# Designing a minibinder for CbpM

The target is the chaperone modulatory protein CbpM from Paracoccus.

Target sequence: MTQPHYTLTQTLESVGGLTSEQLERYISAGVVVPVQSEQGPLFREIDLARLNLVVDLAEGYHLDEEALALVLSLVDQLHGLRGDMRAILDAVAREPVETRVRLKAAIREVRVVTR

Starting binder sequence: MLTEEERFEYSPAALLSRYYVEGDIEYALVVLDDGSRDSPRAEALRREIIRRAEEEYEELRRARRAR

Modelled complex:
Amino acid sequence: MTQPHYTLTQTLESVGGLTSEQLERYISAGVVVPVQSEQGPLFREIDLARLNLVVDLAEGYHLDEEALALVLSLVDQLHGLRGDMRAILDAVAREPVETRVRLKAAIREVRVVTR
Amino acid sequence: MLTEEERFEYSPAALLSRYYVEGDIEYALVVLDDGSRDSPRAEALRREIIRRAEEEYEELRRARRAR
Repeated sequence: MTQPHYTLTQTLESVGGLTSEQLERYISAGVVVPVQSEQGPLFREIDLARLNLVVDLAEGYHLDEEALALVLSLVDQLHGLRGDMRAILDAVAREPVETRVRLKAAIREVRVVTR
Repeated sequence: MLTEEERFEYSPAALLSRYYVEGDIEYALVVLDDGSRDSPRAEALRREIIRRAEEEYEELRRARRAR
């Protein structure tokens, strides 16, 4: 048991500003896709994060659910890219110091050119 | 249970702020120097980047609520 799942009730209690009606609309529109279980829909911690973001955006802007789904698709791509960059840094950090020194020099050269 | 970094990563601040750890060149250079993303210097810089992101997001929130 390493990652909790949240029931619909627990999700509503955790995400401030989220109503049951809103949550049902977001599920129907694919803004969040819960895991189906015998006890009903279950929400992962990443689903709660998506809902907090959606509520924040809805509070600040008037976006319909189609626009929200588009924004969240872009957020998913951003998370994937950030994860890829972390993996690259981890791999490079494990290289011998001589390689890391060359890479630092290369990075600094690119930064100066692309200001 | 999520770490502090994981909670930030999934927050509006991480998604709406200009500051993010993976794109910060100074963070990358520290990681290359120390050979780890988890060295004391890398962790300290990561926390500072997170702090800036949260500060920028809070300023954005205050501006929206004042309207």

All structures here are computed rather than measured, and so is the effect of each substitution, which is inferred from the predicted interface.

## 1. A14->E + L32->E

The binder's A14 makes a backbone hydrogen bond to target R82, and its L32 nestles among target V92, R100, L103 and K104. With glutamate at both positions, is the variant predicted to hold onto the target as well as before?

No, it is predicted to hold on far less well, and the starting design remains the running best. No reliable bound arrangement emerges. Burying a charge in the greasy site around L32 is a likely cause, though A14->E may contribute.

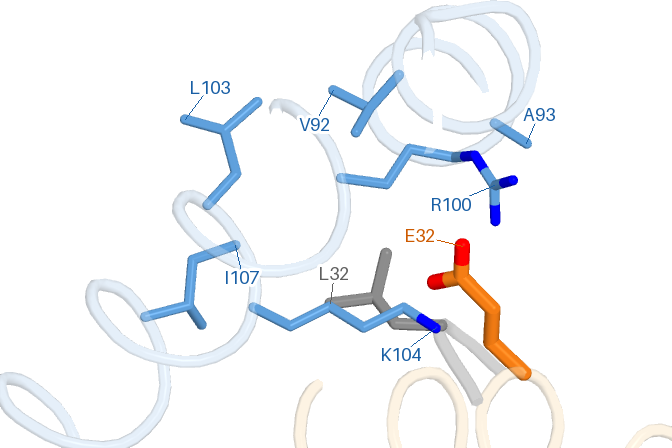
L32->E, with the old side chain in gray, the new one in orange, and target residues including V92, R100, L103 and K104 in blue. Throughout, dashed lines are the polar contacts of just the one model drawn; a bond that most other predictions lack is treated as absent in the text.

## 2. L32->I + D33->E

Next to binder L32 and its contact with target V92, binder D33 forms a salt bridge with target K104. Does L32->I + D33->E impair predicted binding?

No, predicted binding is left intact, though the pair is not adopted. I32 touches target L89, V92 and R100, and E33 preserves the salt bridge. Keeping a similarly sized hydrophobic residue beside an acidic one seems to be enough.

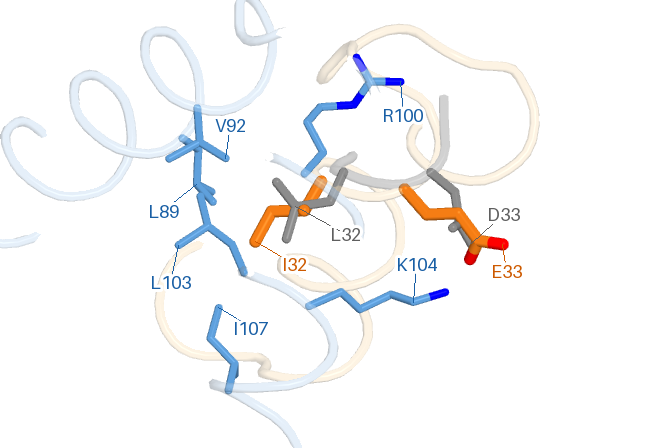
L32->I + D33->E beside target L89, V92, R100 and K104.

## 3. I25->Y + E54->R

I25, in the binder's third helix, rests against target I107 and R111, while E54, in its fourth helix, has no lasting target contact. How does I25->Y + E54->R look for binding?

Promising: predicted binding improves, and this variant becomes the running best. Y25 lies against target R111, and R54 stays out of contact. Farther away, binder E6 and E9 gain contacts with target H79. An aromatic ring can pair well with arginine, but neither substitution is tested alone, so the credit cannot be assigned.

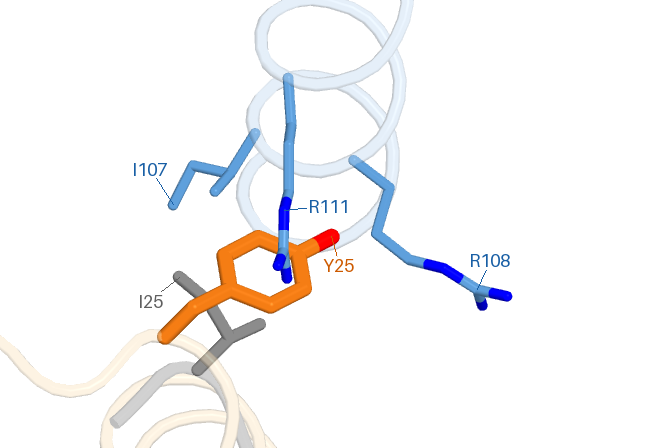
I25->Y with target I107, R108 and R111.

## 4. R37->P

The binder's loop residue R37 forms a salt bridge with target D90 and lies against the like-charged target R86. Is the R37->P variant expected to hold on as well as the running best?

No, it is expected to hold on less well and is dropped. Proline only grazes D90. Losing the salt bridge probably outweighs any relief from repulsion, and proline may also constrain the loop.

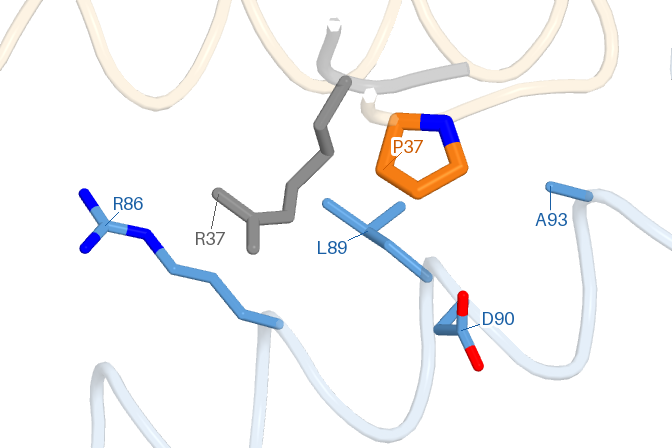
R37->P near target R86, L89, D90 and A93.

## 5. Y10->Q + R37->V

Binder Y10 reaches from a loop to target I46, A49, R50, V75 and H79, and hydrogen bonds to target D76. Binder R37 pairs with target D90. Does Y10->Q + R37->V impair binding?

Yes, predicted binding is severely impaired, and the running best stands. The binder can no longer be placed with confidence. Removing a well-surrounded ring and a salt bridge together plausibly weakens two separate anchors.

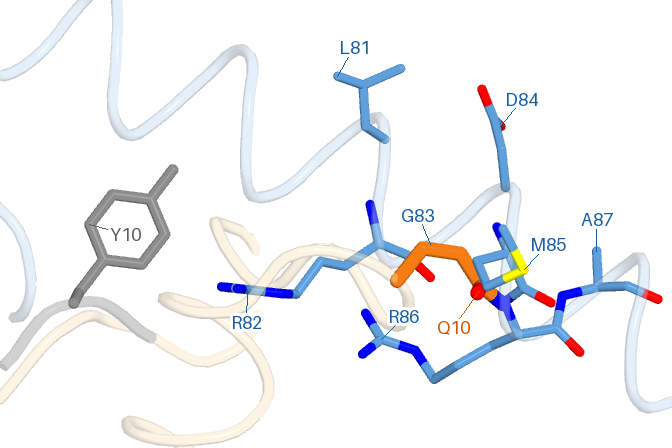
Y10->Q, with the variant laid onto the earlier design's pose, shown with target R82, M85 and R86.

## 6. V31->Y

V31, in the binder's third helix, only skims target L89 and A93. How does V31->Y look for binding?

Poor: modelled binding deteriorates, so valine stays. Y31 does lie against target L89, D90 and A93, with a hydrogen bond to D90, but binder E6 and E9 lose contacts with target H79. The bulky ring may shift the binder, gaining local contacts at the expense of distant ones.

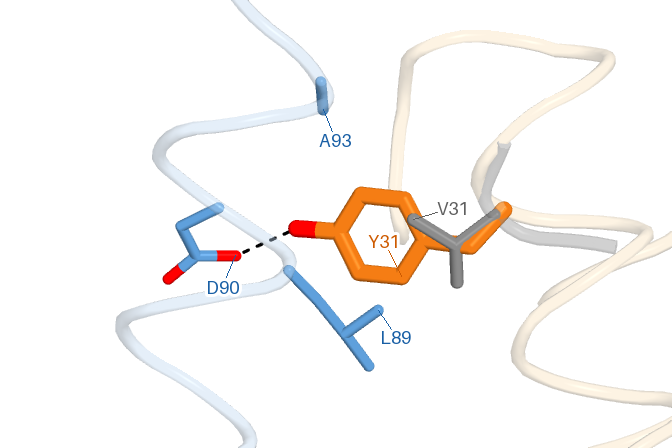
V31->Y beside target L89, D90 and A93.

## 7. L32->W

Binder L32 sits against target V92 and K104, with a backbone hydrogen bond to target R100. Does the L32->W variant still hold on as well in the prediction?

No, its predicted hold is far weaker, and leucine is retained. The prediction finds no convincing complex. Since tryptophan is also hydrophobic, the likely problem is that its double ring is too large for the site.

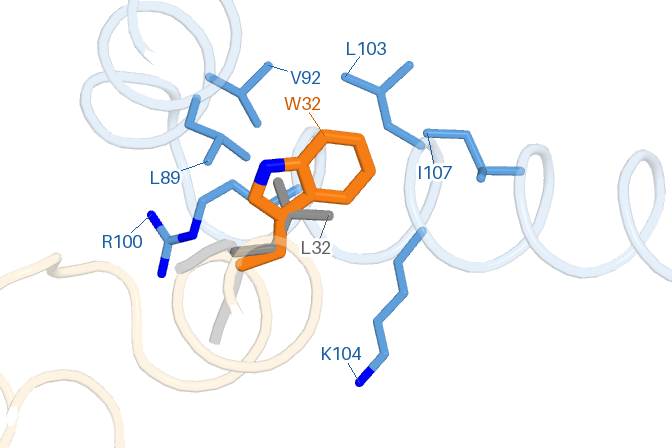
L32->W among target V92, R100, L103 and K104.

## 8. D24->L

D24, in the binder's third helix, makes no consistent contact with the target. Does D24->L impair predicted binding?

No, it improves predicted binding and joins the running best. L24 now leans on target R82. Although arginine ends in a positive charge, its long hydrocarbon stem offers a surface that leucine can cover. Leucine also favors a helix more than aspartate does, and either effect could explain the gain.

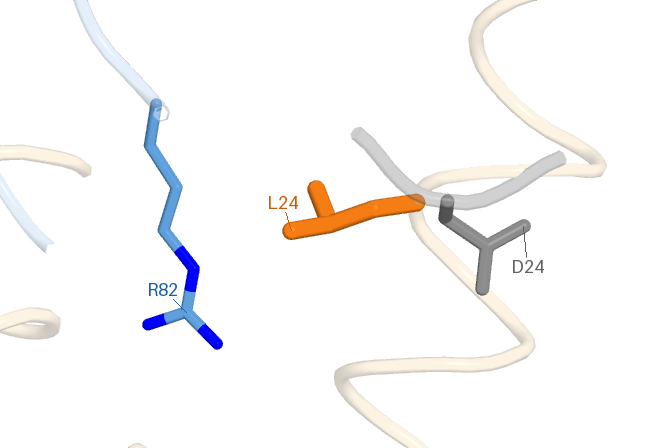
D24->L next to target R82.

## 9. L16->Y + Y25->L

L16, in the binder's second helix, brushes target Y61, and binder Y25 lies against target R111. How does L16->Y + Y25->L look for binding?

Poor: predicted binding deteriorates, and neither substitution is kept. Y16 still only brushes Y61, and L25 still meets R111, but binder E22 loses its salt bridge to that arginine. A weaker grip around R111 may be responsible, though a cost from Y16 cannot be excluded.

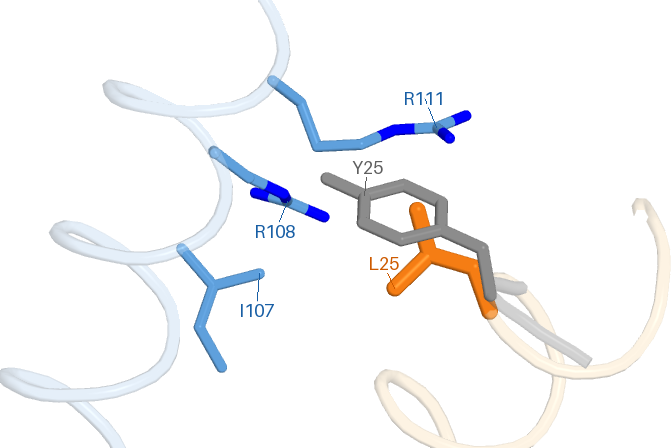
Y25->L with target I107, R108 and R111.

## 10. E6->L

E6, in the binder's first helix, touches target H79. Is the E6->L variant predicted to hold on as well as before?

Yes, about as well by prediction, so the running best is unchanged. L6 spreads across target E45, I46, A49 and H79. However, binder R7 loses its salt bridge to target E45, and binder E9 loses contact with target R82. The gains and losses appear to cancel.

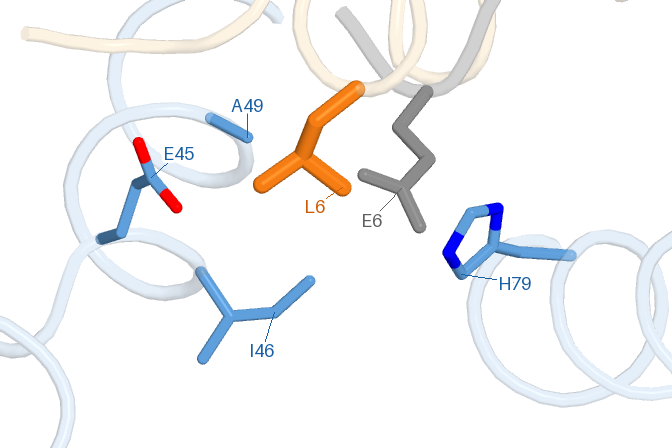
E6->L among target E45, I46, A49 and H79.

## 11. Y10->H

Binder Y10 spans target I46, A49, R50, V75 and H79 and hydrogen bonds to target D76. Does Y10->H impair binding?

Yes, computed binding is impaired, and tyrosine stays. H10 retains only the contacts with I46 and H79. Histidine is aromatic but shorter and more polar, so it probably cannot fill the site or reach D76.

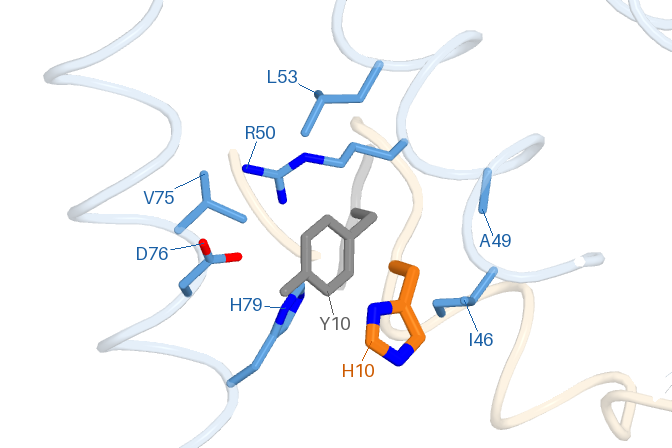
Y10->H with target I46, A49, R50, V75, D76 and H79.

## 12. E22->Q + L24->P

In the binder's third helix, E22 forms salt bridges with target R111 and R115, and L24 leans on target R82. How does E22->Q + L24->P look for binding?

Very poor: predicted binding deteriorates sharply, and the variant is discarded. Neither new residue keeps a lasting target contact. Glutamine lacks the charge for salt bridges, and proline may distort the helix, so either or both could account for the drop.

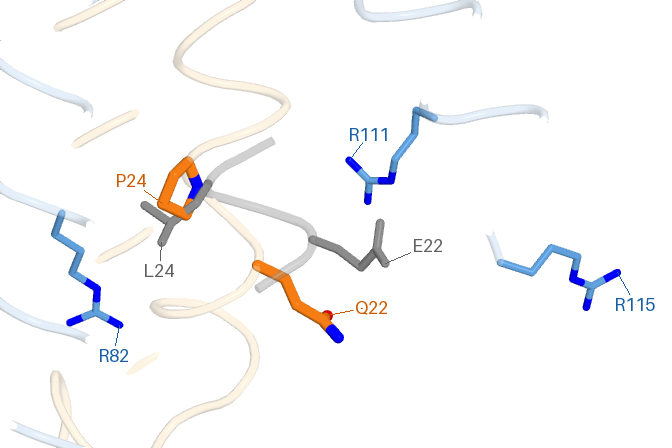
E22->Q + L24->P with target R82, R111 and R115.

## 13. P12->A

P12, in the binder's second helix, rests on target L53 and D56. Is the P12->A variant expected to hold on as well as the running best?

Yes, its expected hold is about the same, and it is not carried forward. A12 makes only glancing contact with target L53, D56 and L57, while binder Y57 gains a hydrogen bond to D56. Proline's closer fit seems either dispensable or offset by adjustments elsewhere.

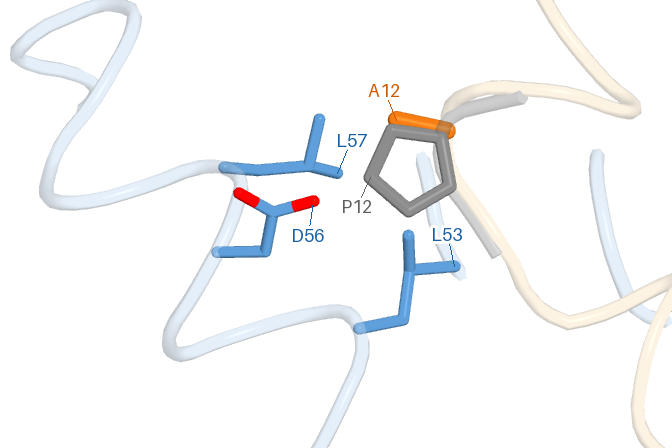
P12->A near target L53, D56 and L57.

## 14. D33->E + R37->P

Binder D33 and R37 form salt bridges with target K104 and D90, respectively. Does D33->E + R37->P impair binding?

Yes, predicted binding is impaired, and the pair is set aside. E33 maintains the bridge to K104, whereas P37 just skims target D90 and A93. Proline is the likelier cause, since it is harmful alone in variant 4 and E33 is tolerated in variant 2.

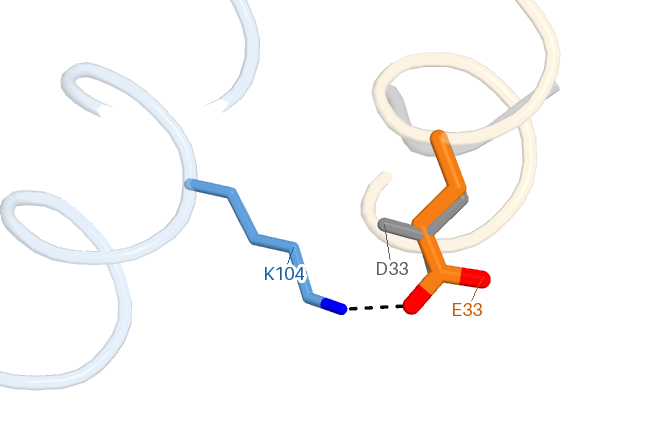
D33->E beside target K104.

## 15. L2->E + L32->V

L2, near the binder's N-terminus, touches target E45 and I46, and binder L32 sits against target V92 and K104. How does L2->E + L32->V look for binding?

Poor: modelled binding deteriorates, and both leucines stay. E2 has no stable contact, while V32 still reaches target V92, R100 and K104. Repulsion between binder E2 and target E45 is a plausible reason, but the smaller valine may also fill its site less well.

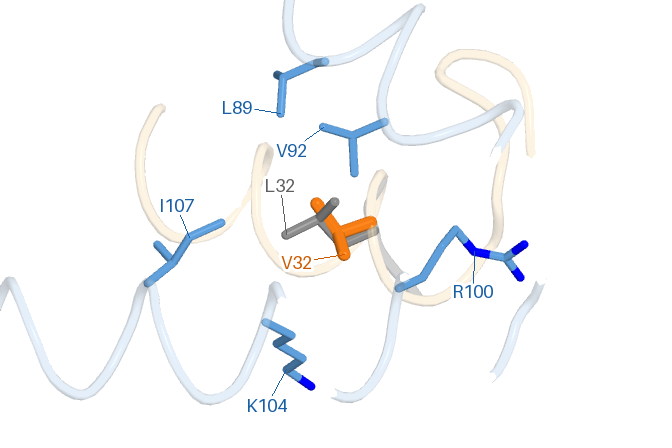
L32->V among target L89, V92, R100 and K104.

## 16. R37->P

In the running best, which now carries L24, binder R37 still lies against target R86 and pairs with target D90. Is the R37->P variant predicted to hold on as well in this setting?

No, it is again predicted to hold on less well, and arginine stays. P37 makes only faint contact with target D90 and A93. No other contacts change, which supports the idea that the cost is local, probably the missing salt bridge.

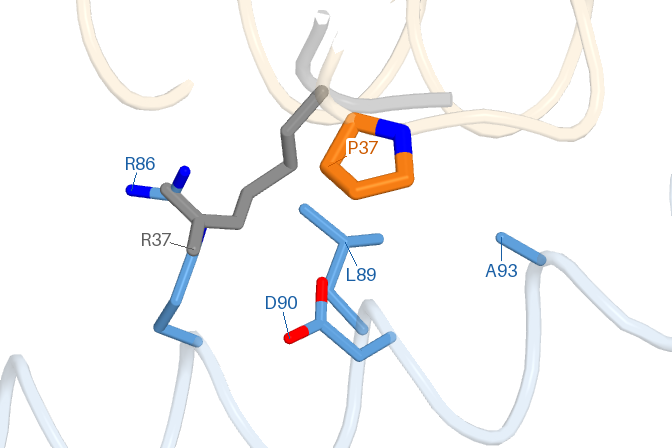
R37->P with target R86, L89, D90 and A93.

## 17. L32->Q + D33->Q

Binder L32 contacts target V92 and K104, and binder D33 pairs with the charge of that same lysine. Does L32->Q + D33->Q impair binding?

Yes, predicted binding is greatly impaired, and the running best stands. No trustworthy placement of the binder is found. Polar, uncharged glutamine probably replaces neither the hydrophobic contact nor the salt bridge, both of which survive in variant 2.

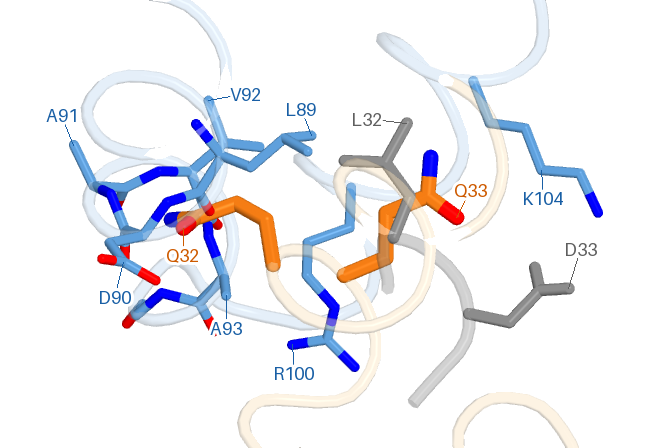
L32->Q + D33->Q, with the variant laid onto the earlier design's pose, shown with target L89, V92, A93, R100 and K104.

## 18. E6->L + V21->P

Binder E6 touches target H79, and V21, early in the binder's third helix, grazes target R82. How does E6->L + V21->P look for binding?

Promising: predicted binding improves, and the variant becomes the running best. L6 covers target E45, A49 and H79, binder Y10 gains contact with target L53, and P21 has no lasting contact. Because E6->L alone is neutral in variant 10, proline appears to make the difference, by itself or together with leucine. Its contacts do not explain why, though it might steady the start of the helix.

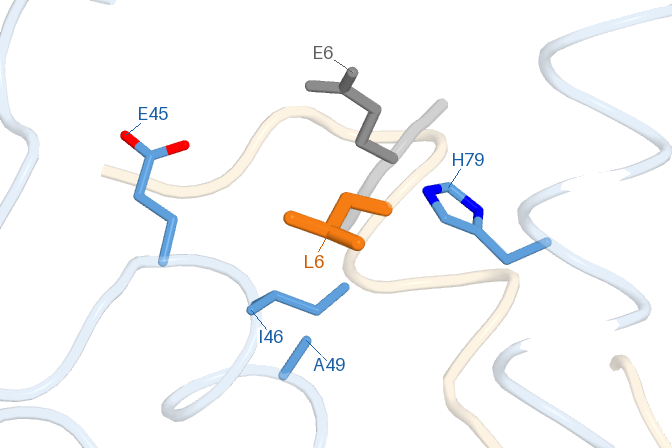
E6->L with target E45, I46, A49 and H79.

## 19. E9->D

E9, in the binder's first helix, hydrogen bonds to target H79, lies against target R82 and forms a salt bridge with target R86. Is the E9->D variant expected to hold on as well as before?

No, it is expected to hold on far less well, so glutamate stays. The prediction yields no dependable complex. Aspartate has the same charge but is one carbon shorter, which suggests that this position depends on reach.

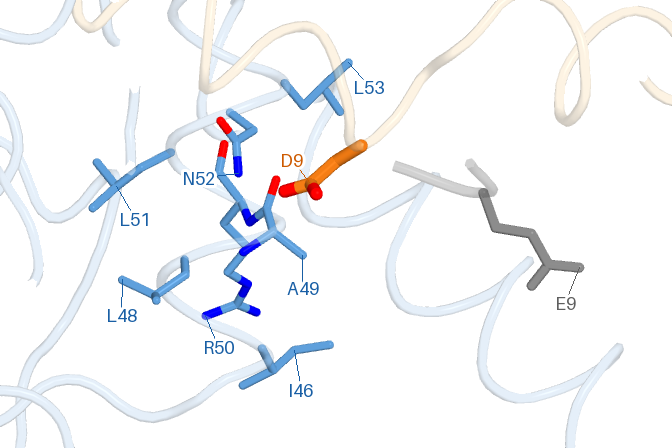
E9->D, with the variant laid onto the earlier design's pose, shown with target I46, A49, R50 and L53.

## Which design is best overall?

Variant 18 is the best, carrying E6->L + V21->P + D24->L + I25->Y + E54->R. It is predicted to bind far better than the starting design, and its interface is modelled with confidence.

Final sequence: MLTEELRFEYSPAALLSRYYPEGLYEYALVVLDDGSRDSPRAEALRREIIRRAREEYEELRRARRAR

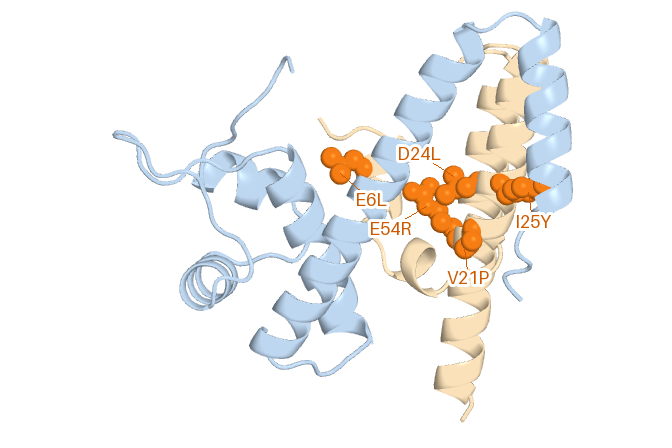
The final complex, with the target in pale blue, the binder in pale orange and the side chains that differ from the start as orange spheres.

## What does this target want from a binder?

The predictions favor two well-fitted anchors. One is tyrosine at binder position 10, lying among target I46, A49, V75 and H79 and reaching target D76. The other is a medium-sized hydrophobic residue, leucine or isoleucine, at binder position 32 against target V92.

Around these anchors, they favor complementary charges: binder E9 for target R86, binder R37 for target D90 and, on less direct evidence, acids at binder positions 22 and 33 for target R111 and K104. Leucine suits binder position 24 beside target R82. Binder Y25 with R54, and L6 with P21, are supported as improvements only in pairs.

The predictions disfavor shortening binder E9, replacing Y10 with histidine, putting proline at position 37, and adding bulky rings at positions 31 or 32. Judging from paired substitutions, they also argue against polar or charged residues at position 32, proline at position 24, and an acid at position 2 facing target E45.